Target, indole-3-glycerol-phosphate synthase from Nautiliaceae: MLILEAPFHNETFYFAKTIEDIKNSPSNATLIFEYCDSSLEVYSFCHRNDLPYGVIISSIKELIFVSSLNAKYVFTDIVENAKKFQEVAEEYLLDTKIIYLADSLDEIEKIAPLGIDGIKVKEKRWQELRSHQPKRRLS

Starting design, a 68-residue minibinder: LSPGARELIRQFDEGLVPLIARLHRRYDEEGATYANKRSASRMLHQHVADFMRPLLAQLAEDRARAAQ

Predicted structure:
Amino acid sequence: MLILEAPFHNETFYFAKTIEDIKNSPSNATLIFEYCDSSLEVYSFCHRNDLPYGVIISSIKELIFVSSLNAKYVFTDIVENAKKFQEVAEEYLLDTKIIYLADSLDEIEKIAPLGIDGIKVKEKRWQELRSHQPKRRLS
Amino acid sequence: LSPGARELIRQFDEGLVPLIARLHRRYDEEGATYANKRSASRMLHQHVADFMRPLLAQLAEDRARAAQ
Repeated sequence: MLILEAPFHNETFYFAKTIEDIKNSPSNATLIFEYCDSSLEVYSFCHRNDLPYGVIISSIKELIFVSSLNAKYVFTDIVENAKKFQEVAEEYLLDTKIIYLADSLDEIEKIAPLGIDGIKVKEKRWQELRSHQPKRRLS
Repeated sequence: LSPGARELIRQFDEGLVPLIARLHRRYDEEGATYANKRSASRMLHQHVADFMRPLLAQLAEDRARAAQ
């Protein structure tokens, strides 16, 4: 199981939306995007330039799209989606790793038995973006 | 998204369901062997490629139009 937090993992992550954001990112950062159909060009840019990136997704379609564009990770904070994405990734031999976004590493005990590829702790920015969605309250 | 981009995504979704059903039928009949999984992966990637190329072209056009 991947634990995308220090000291288990030393990867730097950088939240981005546009190609300009990418150009301003640290040279060794793995980019993180929130999925948008209009941003597929941005993911294609990352693929063509061998830039490591991950995408916060909410559907199987989105998993299939970004995995075909060589996404290193996909993220979800919904356990049932992480399970479904993991099943699809194994069924079709997708190289993209499925990462559950947790509130803390205490959730490893719940997630590890499910066979999900990895876990990462949510950053404040991700929580902010989630609260702007037209959905239930996020706590 | 533009109407053109939405139509391409709809066509992708429409084709994906029967493709998945066909691939799973092969697994049921021949087994979910590694060789069959690799073949299914190639067919899935081909389906994506057939729609991704025109979709990316449409999105580039839509971006250019929005910049006016």

The site on the target had a largely hydrophobic middle, formed by Leu40, Ile64, Phe65, Ser68 and Leu69, with Lys61 alongside. Asp37, Ser38 and Glu41 lay at one end, and the stretch from Glu90 to Asp95, including Tyr92 and Leu93, lay at the other. The binder covered this surface with two helices.

All structures and binding effects described here came from structure prediction, and none was measured in a lab. Each design made one change to the parent, meaning the best design up to that point, and was compared with it.

## Design 1: H45T

After H45T, the binder showed about the same predicted affinity as the parent. Neither histidine nor threonine at this helix 2 position kept up a contact with the target, so there was apparently little to lose at this stage. His45 stayed.

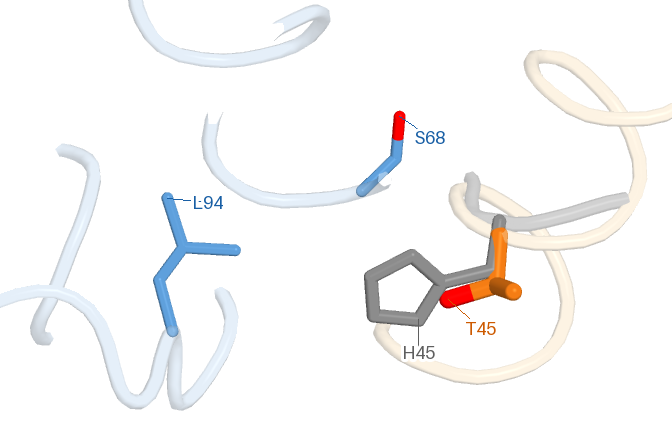
H45T, with the old side chain in gray, the new one in orange, and target residues Ser68 and Leu94 in blue. Here and below, any dashes link polar atoms that lie close in one sampled model; the text counts only contacts that most of the models share.

## Design 2: L55Y

As a result of L55Y, a great deal of predicted affinity was gained. Leu55, on helix 2, had rested against target Leu40. Tyrosine kept that contact and added a hydrogen bond to the backbone of target Asp37, as suits a ring with a polar tip at the edge of a hydrophobic patch.

Elsewhere, binder Asp13 formed a salt bridge with target Lys61, and binder His45 met target Ser68 with a hydrogen bond, while binder Leu16, Leu56 and Leu59 gave up some packing. The gain therefore need not have come from the tyrosine's own hydrogen bond. L55Y was carried forward.

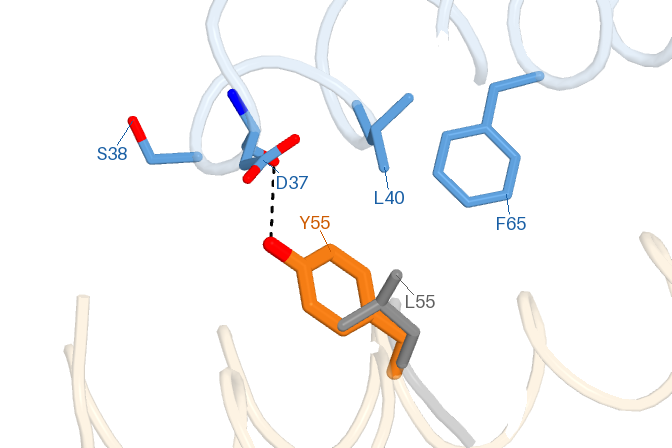
L55Y beside target Asp37, Ser38, Leu40 and Phe65.

## Design 3: R38L

The R38L variant's modelled affinity stayed roughly level with the parent's. Arg38, on helix 2, lay against target Leu93, and leucine did the same. The aliphatic part of arginine presumably already supplied what leucine could offer, and the change was not kept.

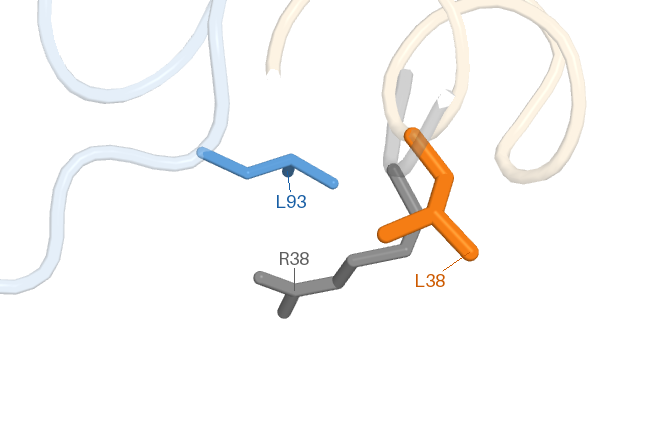
R38L next to target Leu93.

## Design 4: L23I

The short version for L23I: better predicted binding. Both isomers contacted target Tyr92 from helix 1, and the differences appeared around them. Binder His24 gained packing against Tyr92, while binder Ala40 and Ser41 lost their hold on it. On target Ile64, binder Val48 took over from Leu44.

The β-branched side chain may have seated the helices a little differently around the tyrosine, though this mix of gains and losses gave no clear cause. L23I joined L55Y in the parent.

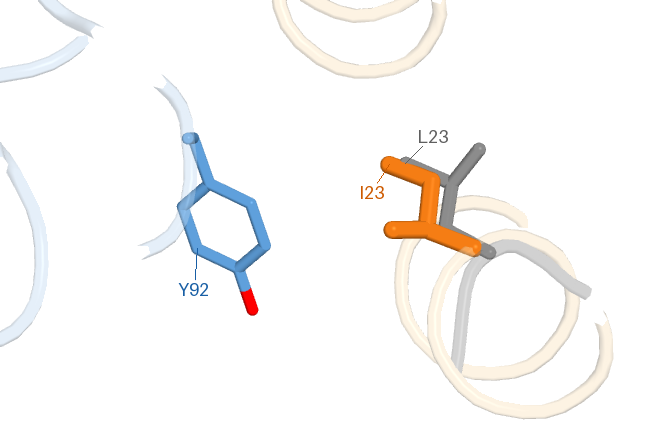
L23I next to target Tyr92.

## Design 5: M52E

After M52E, the binder showed a loss in computed affinity relative to the parent. Met52, on helix 2, had lain against target Leu40 and Leu69. Glutamate traded both for a hydrogen bond to target Ser44, which probably could not repay the lost packing and the cost of putting a charge among leucines. Met52 stayed.

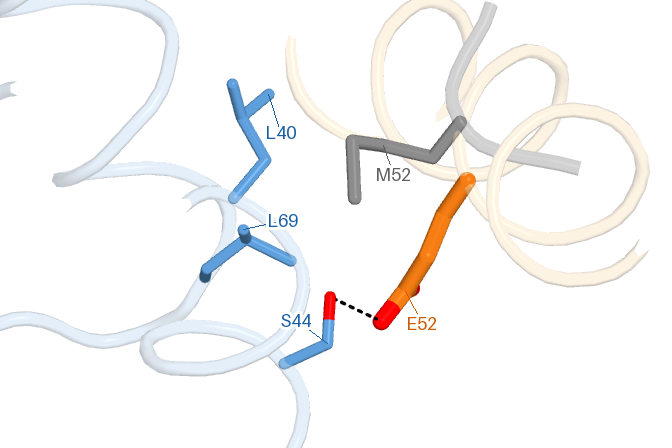
M52E among target Leu40, Ser44 and Leu69.

## Design 6: S39A

With S39A, predicted affinity was neither gained nor lost to any real degree. This helix 2 position had no lasting contact with the target as either serine or alanine. Alanine generally favors a helix, but no benefit showed here, and the parent was unchanged.

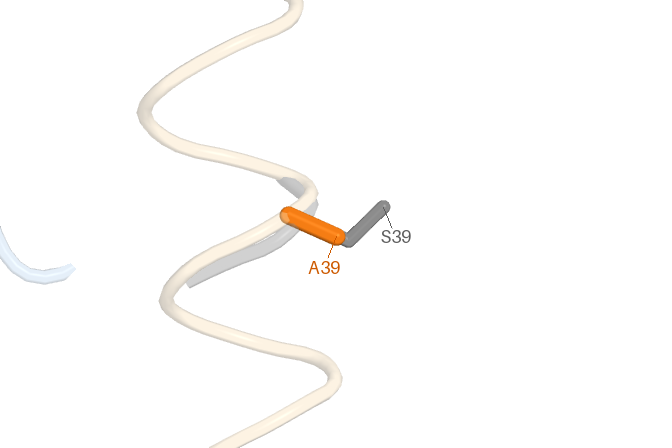
S39A, with no target residue near enough to be drawn.

## Design 7: Y55T

The Y55T variant's affinity was predicted to stay about level with the parent's. Threonine lost the hydrogen bond to the backbone of target Asp37 and only grazed target Leu40. Binder Leu44, Val48 and Met52 picked up hydrophobic contacts, whereas binder Phe12 and Ile20 lost some and His45 lost its hydrogen bond.

So neither the tyrosine ring nor its hydrogen bond seemed essential. Repacking along helix 2 may have compensated, or this edge position may simply have suited a hydroxyl-bearing residue better than leucine. Tyr55 was retained.

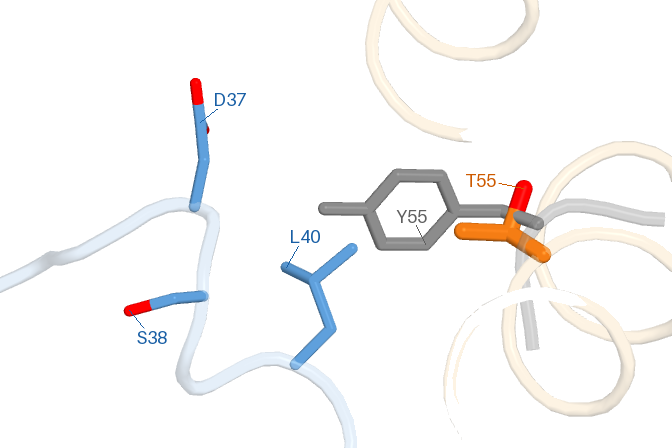
Y55T beside target Asp37, Ser38 and Leu40.

## Design 8: H24M

In short, H24M was expected to bind far worse than the parent. His24, on helix 1, had fitted against target Glu91 and Tyr92 and hydrogen-bonded to the latter. Methionine hardly reached either, and binder Lys37 also lost its hydrogen bond to the backbone of target Glu90.

Binder Ala40 and Ser41 regained their contacts with target Tyr92, but a flexible, nonpolar chain was apparently no substitute for a flat, polar ring. His24 stayed.

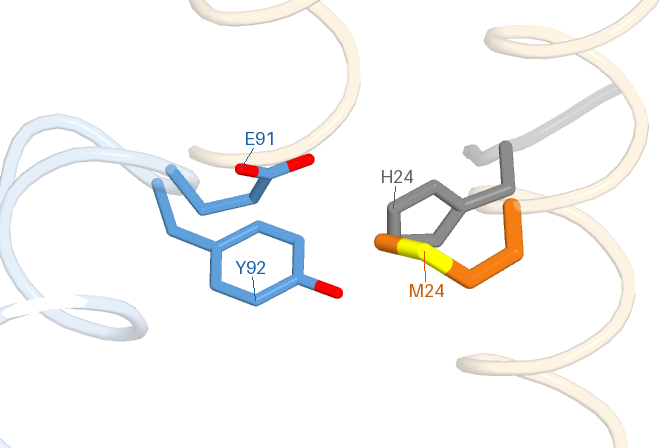
H24M with target Glu91 and Tyr92.

## Design 9: H45F

After H45F, predicted affinity fell below the parent's. By now binder His45 touched target Ser68 and hydrogen-bonded to it. Phenylalanine spread across target Ser67, Ser68 and Leu94 without that bond, and binder Val48 came away from target Ile64. Although it touched more of the target, the larger, nonpolar ring was perhaps a poor match for the serines. The change was dropped.

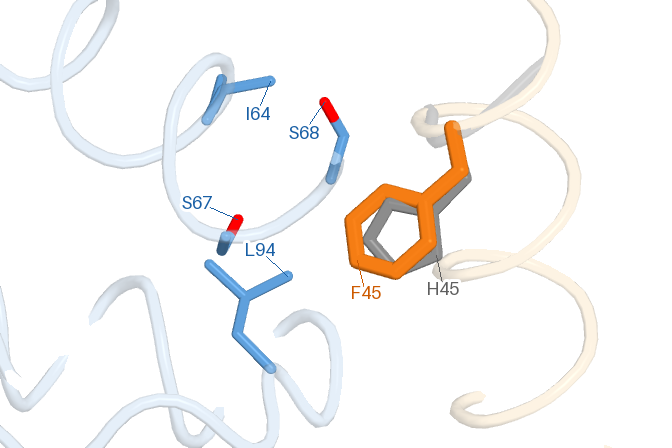
H45F among target Ile64, Ser67, Ser68 and Leu94.

## Design 10: F51Y

As a result of F51Y, modelled affinity was lost. Phe51, on helix 2, had bridged target Leu40 and Phe65, whereas tyrosine kept only Phe65. The added hydroxyl found no hydrogen-bond partner on the target and was probably unwelcome on this hydrophobic patch. Phe51 stayed.

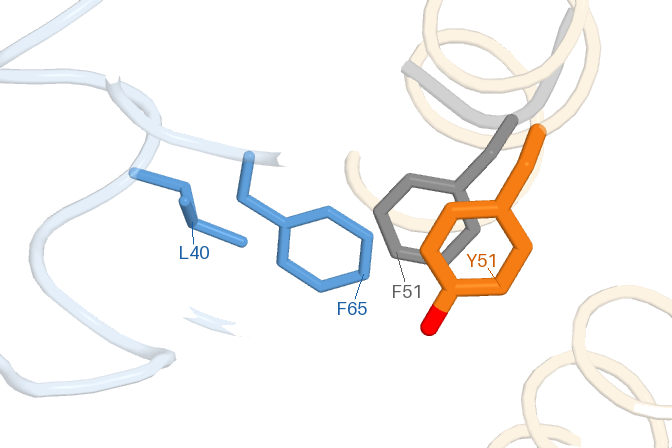
F51Y with target Leu40 and Phe65.

## Design 11: F12Y

The F12Y variant's computed affinity sank below the parent's. Phe12, on helix 1, had leaned on target Lys61 and Phe65, and tyrosine lost the lysine contact. As at binder position 51, a plain ring seemed to fit better beside target Phe65, so Phe12 was kept.

Binder Leu1 also let go of target Asp37, as in the previous two designs. That had happened with the neutral S39A too, making it an unlikely cause.

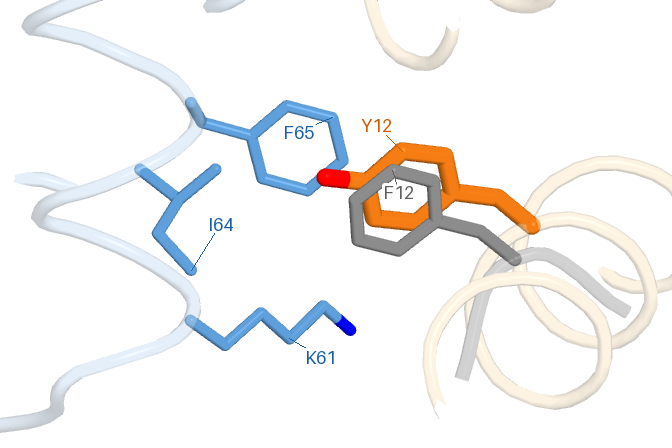
F12Y near target Lys61, Ile64 and Phe65.

## Design 12: A40V

The short version for A40V: much worse predicted binding. Ala40, on helix 2, had only brushed target Tyr92. Valine made fuller contact with it, while binder Val48 lost target Ile64. The contacts alone did not explain so large a drop. Valine may have crowded the space around the tyrosine, and it is also a poorer helix former than alanine. Ala40 stayed.

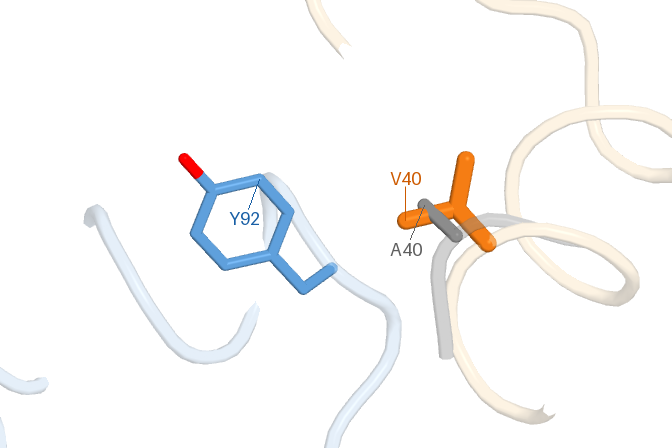
A40V next to target Tyr92.

## Design 13: A5R

After A5R, the binder showed a gain in predicted affinity over the parent. Ala5, early in helix 1, had made no consistent contact, but arginine was long enough to hydrogen-bond to the backbone of target Ser38. Its positive charge may also have suited a loop carrying target Asp37.

Binder Asp13 and Leu16 settled against target Lys61, and binder Leu44 replaced Val48 on target Ile64. Binder His45 lost its hydrogen bond and Met52 its contact with target Leu40. A5R was carried forward with L23I and L55Y.

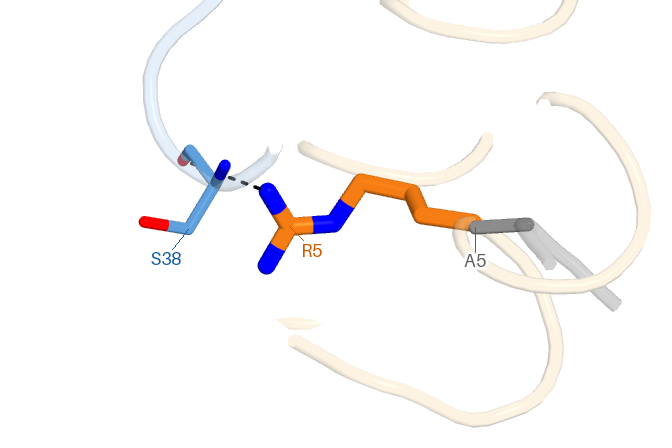
A5R next to target Ser38.

## Design 14: R38V

R38V brought no real gain or loss in modelled affinity. In this parent, binder Arg38 touched target Leu93 and formed a salt bridge with target Asp95. Valine gave up the bridge and most of the packing, while binder His45 recovered its hydrogen bond to target Ser68. Together with R38L, this suggested that position 38 contributed little, salt bridge or not. Arg38 stayed.

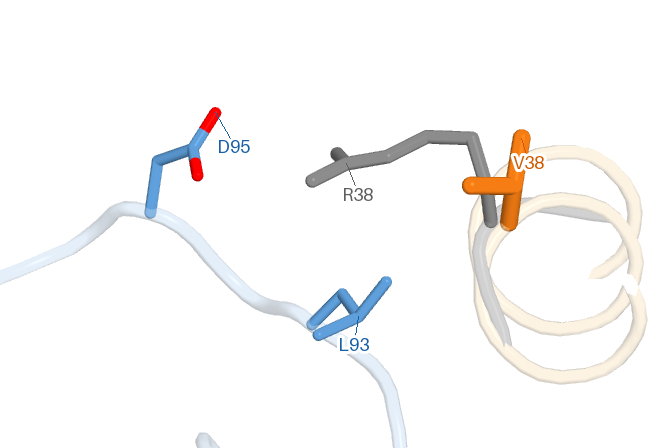
R38V with target Leu93 and Asp95.

## Design 15: H45S

The H45S variant's predicted affinity dropped far below the parent's. Binder His45 had sat against target Ser68, which serine scarcely reached. Farther off, binder Leu1 and Arg5 lost their contacts with the target's Asp37–Ser38 loop.

H45T had been neutral, but in the starting design, where the histidine was not yet engaged. Once engaged, it may have helped set the binder's position, with serine too small and phenylalanine too bulky or nonpolar. His45 was kept.

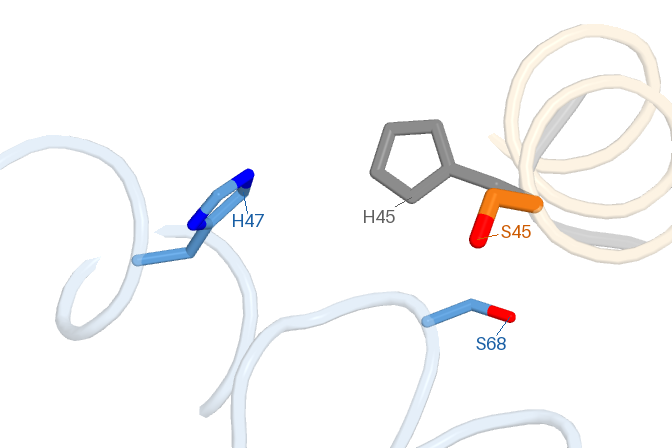
H45S near target His47 and Ser68.

## Design 16: V48D

Put briefly, V48D was predicted to bind far worse. Val48, on helix 2, had nestled among target Phe65, Ser68 and Leu69 in the middle of the site. With aspartate the binder could not be placed reliably, so there were no new contacts to interpret. Burying a charge in the hydrophobic center was the likely problem, and Val48 stayed.

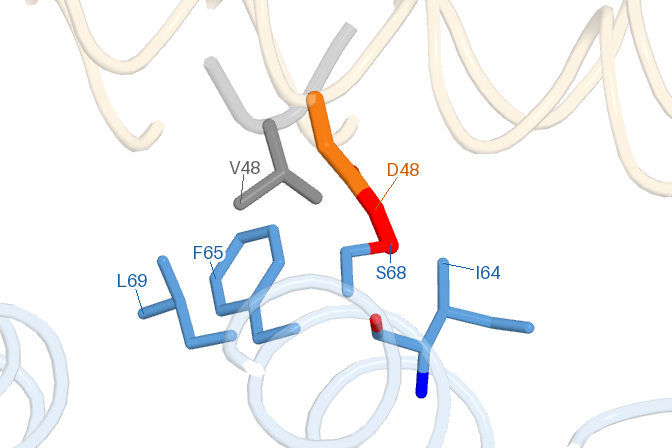
V48D with target Ile64, Phe65, Ser68 and Leu69.

## Design 17: I23F

After I23F, the binder showed a large loss in computed affinity. Phenylalanine still contacted target Tyr92, as isoleucine had. Binder Ser41, His45 and Met52 regained earlier contacts, but binder Leu1 and Arg5 came off the target's Asp37–Ser38 loop.

Since leucine, isoleucine and phenylalanine all reached the tyrosine, shape probably mattered more than contact alone, and the bulky ring may have shifted helix 1. Ile23 was retained.

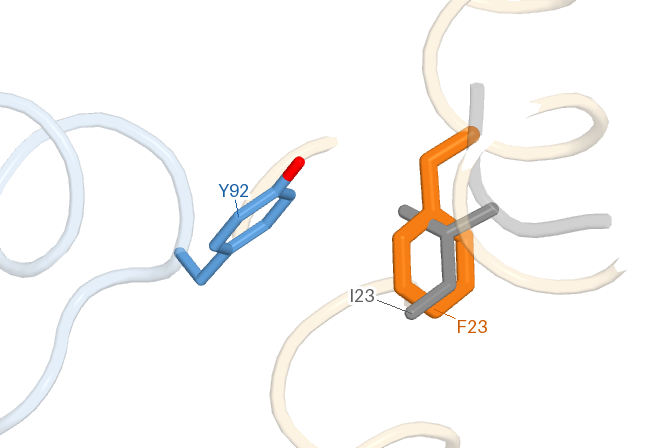
I23F next to target Tyr92.

## Design 18: M52T

As a result of M52T, predicted affinity fell sharply. In this parent, binder Met52 lay across target Phe65 and Leu69, whereas threonine only skimmed target Ser44 and Leu69. Binder Leu1 and Arg5 again lost the target loop. Taken with M52E, this pointed to a need for a long, nonpolar side chain here. Met52 stayed.

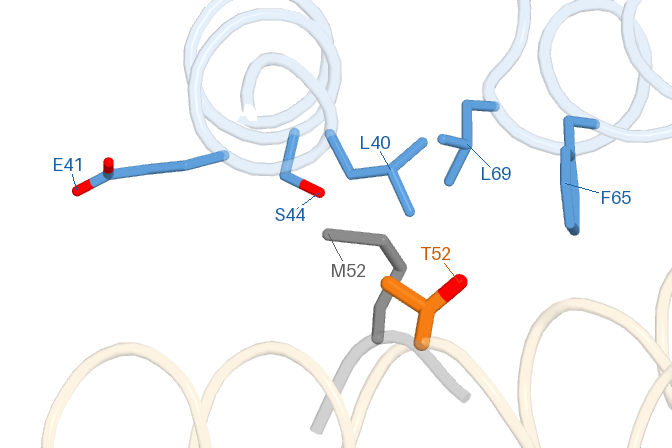
M52T among target Leu40, Glu41, Ser44, Phe65 and Leu69.

## The best design and what the target wanted

The best design overall was design 13, A5R+L23I+L55Y. It was predicted to bind far better than the start, and its interface was modelled with confidence.

Final sequence: LSPGRRELIRQFDEGLVPLIARIHRRYDEEGATYANKRSASRMLHQHVADFMRPYLAQLAEDRARAAQ

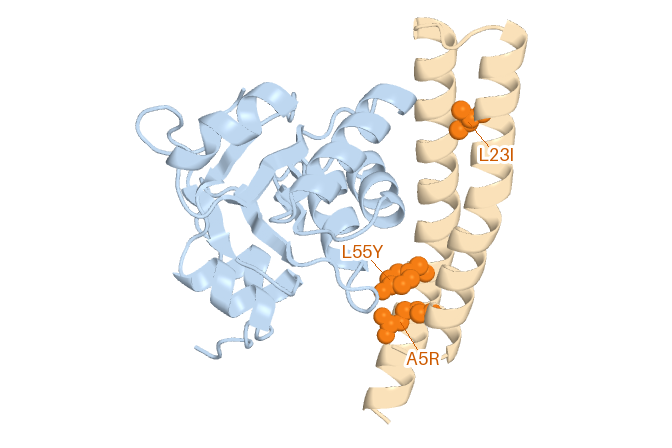
The whole final complex, with the target in pale blue, the binder in pale orange and the side chains of A5R+L23I+L55Y as orange spheres.

In the middle of the site, the predictions favored nonpolar side chains over target Leu40, Phe65 and Leu69: plain aromatic rings at binder Phe12 and Phe51, a compact Val48 and a long Met52. Beside them, binder His45 was preferred to phenylalanine or serine against target Ser68.

Around target Tyr92, they favored a close fit, with the binder supplying a branched Ile23, a hydrogen-bonding His24 and a small Ala40. At the target's Asp37–Ser38 loop, they favored a long, polar Arg5 reaching the backbone, and tyrosine over leucine at binder position 55, where threonine did about as well. Binder positions 38 and 39 tolerated the changes tried.

The things to avoid in the binder, according to the predictions, were acidic residues at 48 or 52, a short polar residue at 52, hydroxyls on the rings at 12 and 51, extra bulk at 23 or 40, and loss of the histidine at 24, or at 45 once it was in contact with the target.